Fitting a nanobody to a Deinococcus UspA domain

The starting design is a nanobody that lies against a UspA domain-containing protein from Deinococcus, using its framework as well as its three CDR loops.

Starting nanobody: DVQLVESGGGVVQPGGSLRLSCVASGYTVSRLFVGWYRQAPGKEREKVAHIFSDGYKSYADSAKGRFTISRDESKNTVYLQMNSLRPEDTAAYYCRAYVFRTYADYWGQGTLVTVSS

Target: MLKTVLVPVDDDPCSEHCVQYAFDLARLLGSQVVILHVATCADGLDRGKTILERLGHGGRFPARMLLIQHPSVPEAVLKVIEKHKADLLLLGRCAGDAFTVREGIREKLLEQSPIPVQVVPIQMKTRPSYLDRFQTGV

Co-folded model of the target and the binder:
């Protein structure tokens, strides 16, 4: 059964939603939650610390907080899965989530994860129009 | 439902300034996450600046020191003050709002910023 739920995070509200979902799920299953931020360079470590502190604010649900410096976010997540024996990977689905939608990170993790991946959906009320604008206008 | 209307885009010379506005309706702006994003031709959309409902702000590295996000609750508006503009800031700029309680993500139609000599 699921013992460890891994939640990669950034400063997007989709991360806060995923963390709340992970805690709700972990309470039902008796699982541990690992909240991970990957800083892609040393300059990002202070920002990453702030992200993790904000998501742990209130302290209602104890979680293991991991801050890792690694140039590749997907590779770092896969390494944490192995090292920490994660059983479930939770990813958010929103257009502004730099971690899970930018540069195909979600697609790479869905393709390469050795464990189940659950995508936590959101309601998209309006679609960004930037593809239409740039496809027709160059 | 939340509606977002951006304004303030235009053509400006390098070193110039612009102030973008995102007027929200249908929800109180102080209860929203609001973010500015941009997309240049042929590039992926990228974060510019975020403001969370509690007032926490964060900026992309390219925006730090030049851009300021702020909120005016009396006008239900979020601003992006862009100073010291450069040609690489040329893009369509989009306002985004997120309602945590309903898990709803909203986008404006965008406003075009062109920085050229």
């Amino acid at each position: 059964m699921l013992k460890t739920v891994l939640v990669p995070v950034d400063d997007d509200p989709c991360s806060e939603h995923c963390v709340q979902y992970a805690f709700d799920l972990a309470r039902l299953l008796g699982s541990q939650v690992v909240i991970l931020h990957v800083a892609t360079c040393a300059d990002g470590l202070d920002r990453g610390k702030t992200i993790l502190e904000r998501l742990g604010h209130g302290g209602r649900f104890p979680a293991r907080m991991l801050l890792i410096q690694h140039p590749s976010v997907p590779e770092a997540v896969l390494k944490v899965i192995e090292k920490h024996k994660a059983d479930l990977l939770l990813l958010g689905r929103c257009a502004g989530d730099a971690f899970t939608v930018r540069e195909g990170i979600r697609e790479k993790l869905l393709e390469q994860s050795p464990i189940p991946v659950q995508v936590v959906p959101i309601q998209m009320k309006t679609r960004p129009s930037y593809l239409d604008r740039f496809q027709t206008g160059v | 439902d939340v509606q977002l209307v951006e304004s303030g885009g235009g053509v400006v010379q390098p070193g110039g300034s612009l102030r973008l506005s995102c007027v929200a309706s249908g929800y109180t702006v102080s209860r929203l996450f609001v973010g500015w994003y941009r997309q240049a031709p042929g590039k992926e959309r990228e974060k510019v600046a975020h403001i969370f409902s509690d007032g926490y702000k964060s900026y992309a590295d390219s925006a730090k020191g030049r851009f300021t996000i702020s909120r005016d609750e009396s006008k239900n508006t979020v601003y992006l003050q862009m100073n010291s503009l450069r040609p690489e800031d040329t893009a369509a700029y989009y306002c985004r709002a997120y309602v945590f309680r309903t898990y709803a993500d909203y986008w404006g139609q965008g406003t075009l910023v062109t920085v050229s000599s």

Every structure and binding effect described here is computed, not measured. Numbering is sequential along each chain, with no antibody scheme.

The binder's CDR2 covers target D11, P13, T50 and R54. CDR3 rests on the target helix bearing P13, E16 and H17, and pairs backbone to backbone with target Q123 and K125. Each mutant is compared with its parent, the best design so far.

Problem. Say whether Y103T with Y106N, both in CDR3, raises predicted binding.

Solution. It doesn't; it lowers it. In the parent, Y103 lies against target H17 and I122, and Y106 against target K125. The mutant cannot be placed reliably. Small polar side chains probably cover less than the rings, but neither change can be blamed alone.

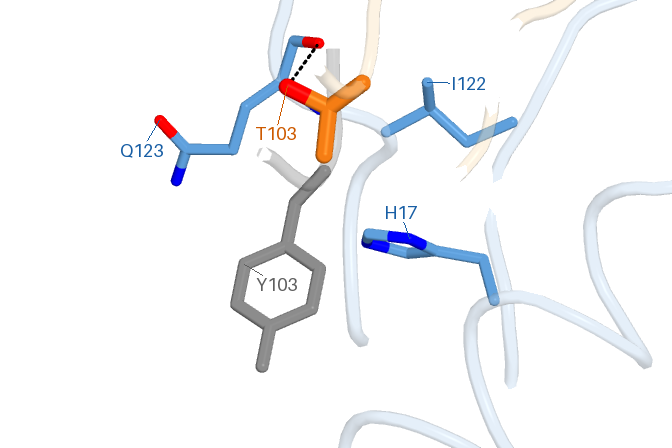
Y103T beside target H17, I122 and Q123, with the old side chain gray, the new one orange and target residues blue. Dashes in these pictures mark polar contacts in a single prediction; the text counts only contacts that most of the models share.

Problem. Does Y106A, in CDR3, do anything to modelled binding at all?

Solution. Yes, it weakens it, and no dependable pose emerges. A tyrosine ring can lie along the hydrocarbon stem of target K125, a contact alanine is presumably too short to replace.

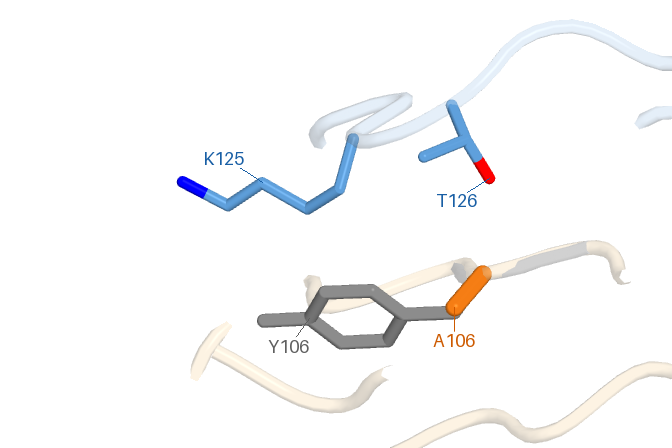
Y106A laid onto the parent's pose, near target K125 and T126.

Problem. Would D105L, in CDR3, be expected to compromise the binder's hold?

Solution. Yes, it likely would. Binder D105 makes the backbone hydrogen bonds to target Q123 and K125. Leucine could in principle keep them, and with the mutant's placement uncertain, the contacts do not explain the loss.

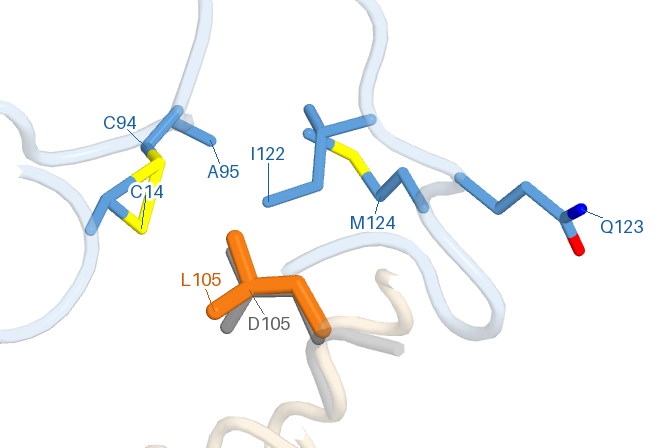
D105L with target C14, C94, A95 and I122 to M124.

Problem. Say whether Y56F in CDR2 with Y103F in CDR3 raises computed binding.

Solution. No, it falls, and the mutant has no convincing pose. The parent's Y56 touches target T50 and R54, while its Y103 touches target H17 and I122. Both changes remove only a hydroxyl, suggesting that at least one hydroxyl matters.

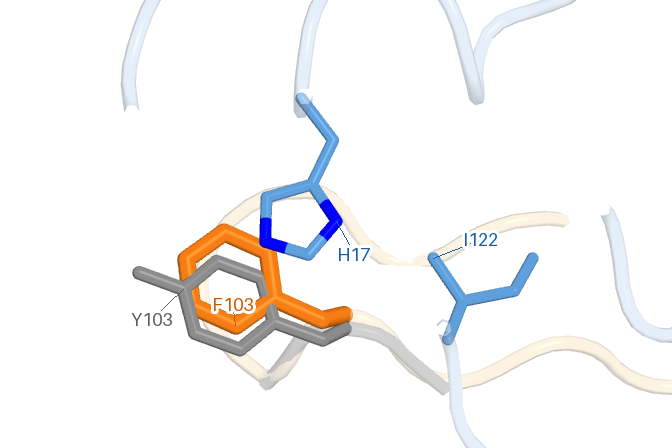
Y103F next to target H17 and I122.

Problem. Do S58W in CDR2 and F100Y in CDR3 together affect predicted binding?

Solution. Yes, they weaken it. Binder S58 hydrogen-bonds to target D11, and binder F100 leans on target E16 and H17. Either larger side chain might crowd its site, but there is no trustworthy structure to tell.

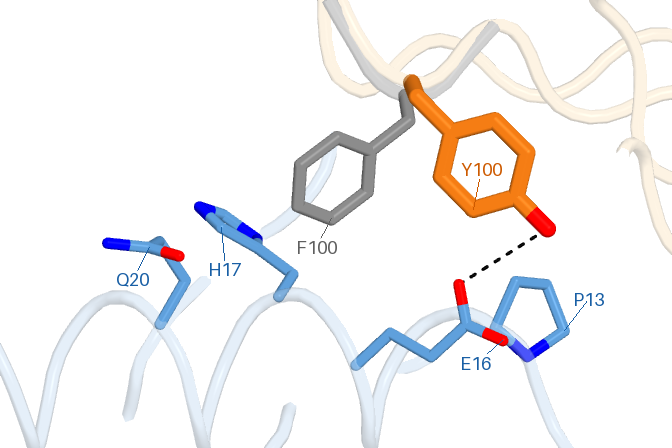
F100Y with target P13, E16, H17 and Q20.

Problem. Would D105Y, in CDR3, compromise the modelled hold?

Solution. Unlikely; it stays about the same. The binder sits differently, however. Where D105 pairs with target Q123 and K125, Y105 touches target P62 and hydrogen-bonds to the backbone of A63. This says little about tyrosine at the original site, and the starting design remains the parent.

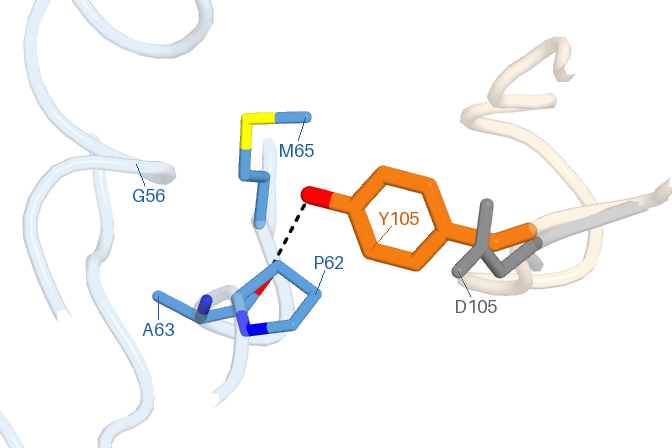
D105Y with the old binder laid onto the new pose, near target G56, P62, A63 and M65.

Problem. Say whether S58G, in CDR2, raises predicted binding.

Solution. It does, and this mutant becomes the parent. Glycine gives up serine's hydrogen bond to target D11 and makes no lasting contact, while framework Y94 gains one with target P128. Extra room or flexibility may let the binder settle better, though the local contacts do not explain the gain.

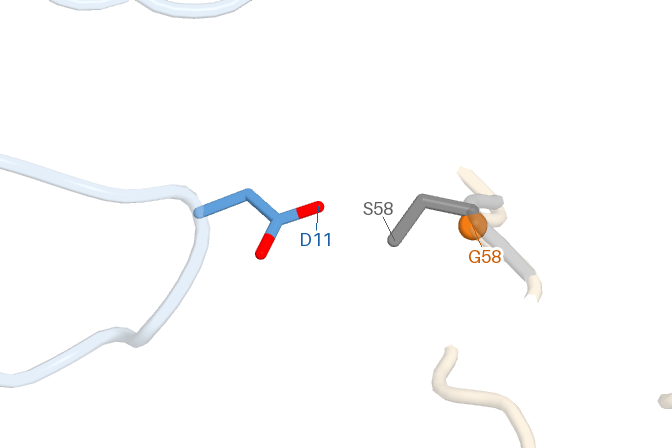
S58G beside target D11.

Problem. Does D105E, in CDR3, do anything to computed binding?

Solution. Yes, it strengthens it, and the change is kept. E105 retains the backbone pairing and the contact with target I122. It also touches target A95 and hydrogen-bonds to its backbone, plausibly because the extra methylene extends its reach. Elsewhere, binder F52 now meets target D12, and binder R96 meets target G96.

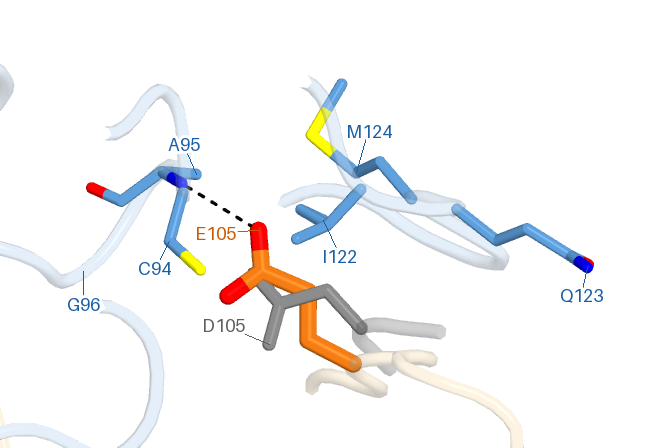
D105E with target C94 to G96 and I122 to M124.

Problem. Would R31S, in CDR1, loosen the predicted hold?

Solution. Probably not; it is essentially unchanged. Neither arginine nor serine touches the target consistently, so there seems little to gain or lose. The parent keeps R31.

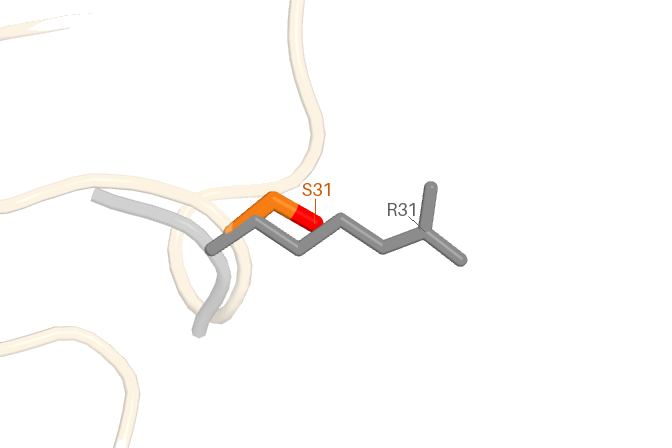
R31S, with no target residue near enough to draw.

Problem. Say whether F52H, in CDR2, raises modelled binding.

Solution. It doesn't; it lowers it. F52 covers target D12 and P13, whereas the smaller, more polar histidine lies against target R54. Framework Y37, R45 and K47 also lose contacts with target G96, P128 and D11 respectively. A larger ring here may help seat the whole binder.

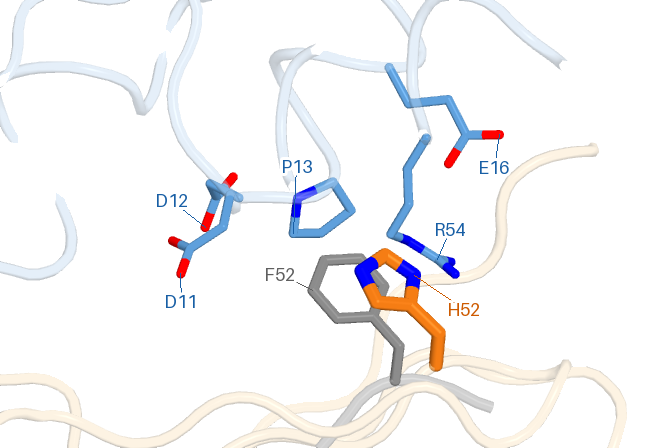
F52H among target D11, D12, P13, E16 and R54.

Problem. Do V34M in CDR1 and E105D in CDR3 together alter predicted binding?

Solution. Yes, they weaken it. Binder position 34 has no persistent target contact either way. D105 still touches target I122 but loses A95 and the backbone pairing. The earlier single change at 105 points to the shorter acid as the cause, although V34M may contribute.

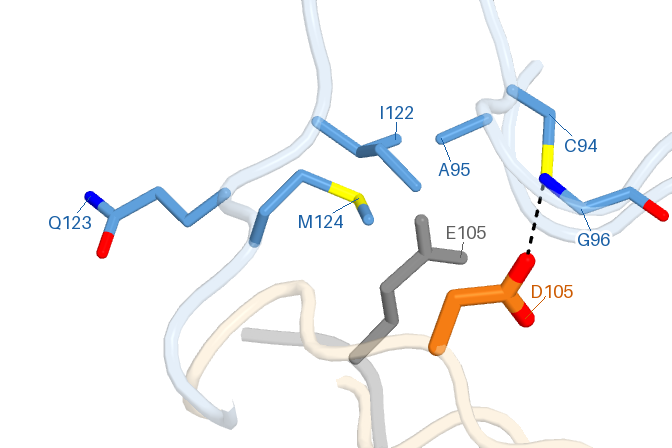
E105D with target C94 to G96 and I122 to M124.

Problem. Would Y103R, in CDR3, be expected to compromise the hold?

Solution. Yes, it likely would. Arginine keeps tyrosine's contact with target H17 and its backbone bond to target Q123, and even adds a hydrogen bond to H17. The contacts leave the loss unexplained; perhaps a rigid ring suits this surface better than a flexible, charged chain.

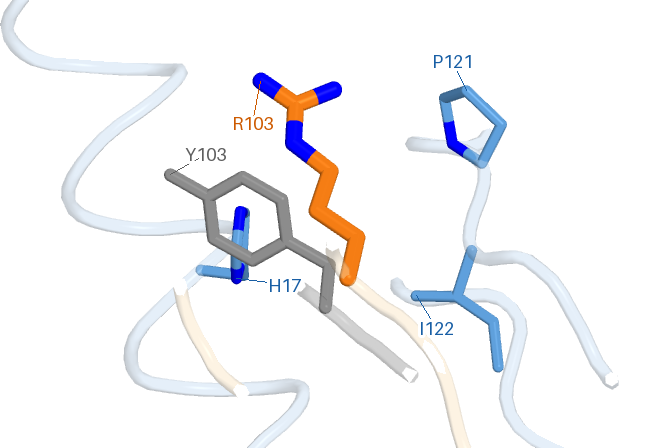
Y103R near target H17, P121 and I122.

Problem. Say whether D54G in CDR2 with Y103L in CDR3 raises computed binding.

Solution. No, it drops sharply, leaving no reliable pose. Glycine cannot form D54's salt bridge to target R54, and leucine removes the ring beside target H17. Either loss could matter, and their shares cannot be separated.

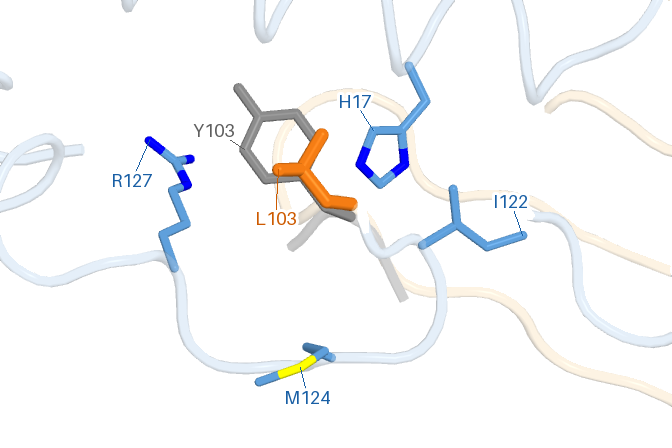
Y103L with target H17, I122, M124 and R127.

Problem. Does Y56D, in CDR2, do anything to predicted binding at all?

Solution. Yes, it weakens it greatly. In this parent, Y56 spans target D11, T50 and R54 and hydrogen-bonds to D11. The mutant's position is uncertain, but aspartate probably covers too little and may be repelled by D11.

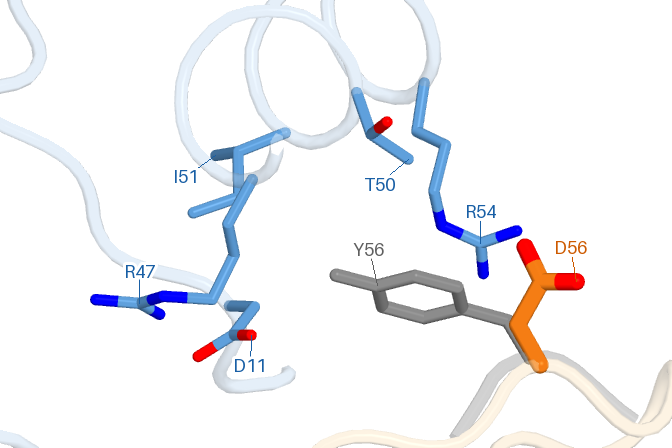
Y56D laid onto the parent's pose, with target D11, R47, T50, I51 and R54.

Problem. Would F52W in CDR2 with Y98V in CDR3 compromise the modelled hold?

Solution. Unlikely; it is predicted to tighten, and both changes are kept. W52 extends phenylalanine's coverage of target D12 and P13 to D11 and E16, and hydrogen-bonds to D11, as an indole NH can. V98 keeps target P13 and adds I122. Binder Y103 gains target P13 and E16, while binder R45, Y56 and F100 give up interactions. The smaller valine may make room for the larger ring, but neither change is tested alone.

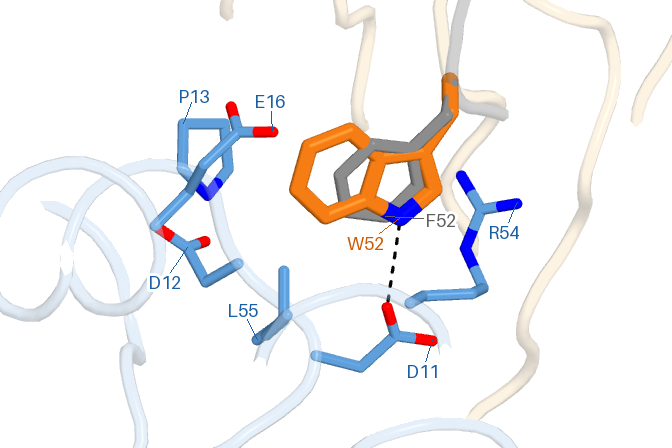
F52W among target D11, D12, P13, E16, R54 and L55.

The best design carries F52W, S58G, Y98V and D105E, and is predicted to bind far better than the start, with a confidently modelled interface.

Final nanobody: DVQLVESGGGVVQPGGSLRLSCVASGYTVSRLFVGWYRQAPGKEREKVAHIWSDGYKGYADSAKGRFTISRDESKNTVYLQMNSLRPEDTAAYYCRAVVFRTYAEYWGQGTLVTVSS

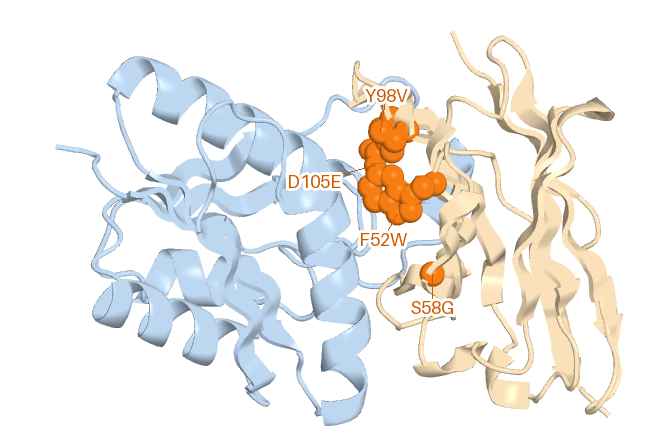
The final complex, with the target pale blue, the binder pale orange and side chains that differ from the start as orange spheres.

In CDR2, the predictions favor a large aromatic at 52 over target D11 to E16, tyrosine at 56 against target T50 and R54, and glycine at 58. The favored design also pairs charges: binder D54 with target R54, and binder K47 and R96 with target D12.

In CDR3, they favor tyrosine at 103 against the target helix around H17, glutamate at 105 with its backbone paired to target Q123 and K125, and tyrosine at 106 along K125. Valine suits 98, at least alongside W52. They argue against histidine at 52, aspartate at 56, arginine at 103, leucine or a shorter acid at 105, and trimming the ring from 106.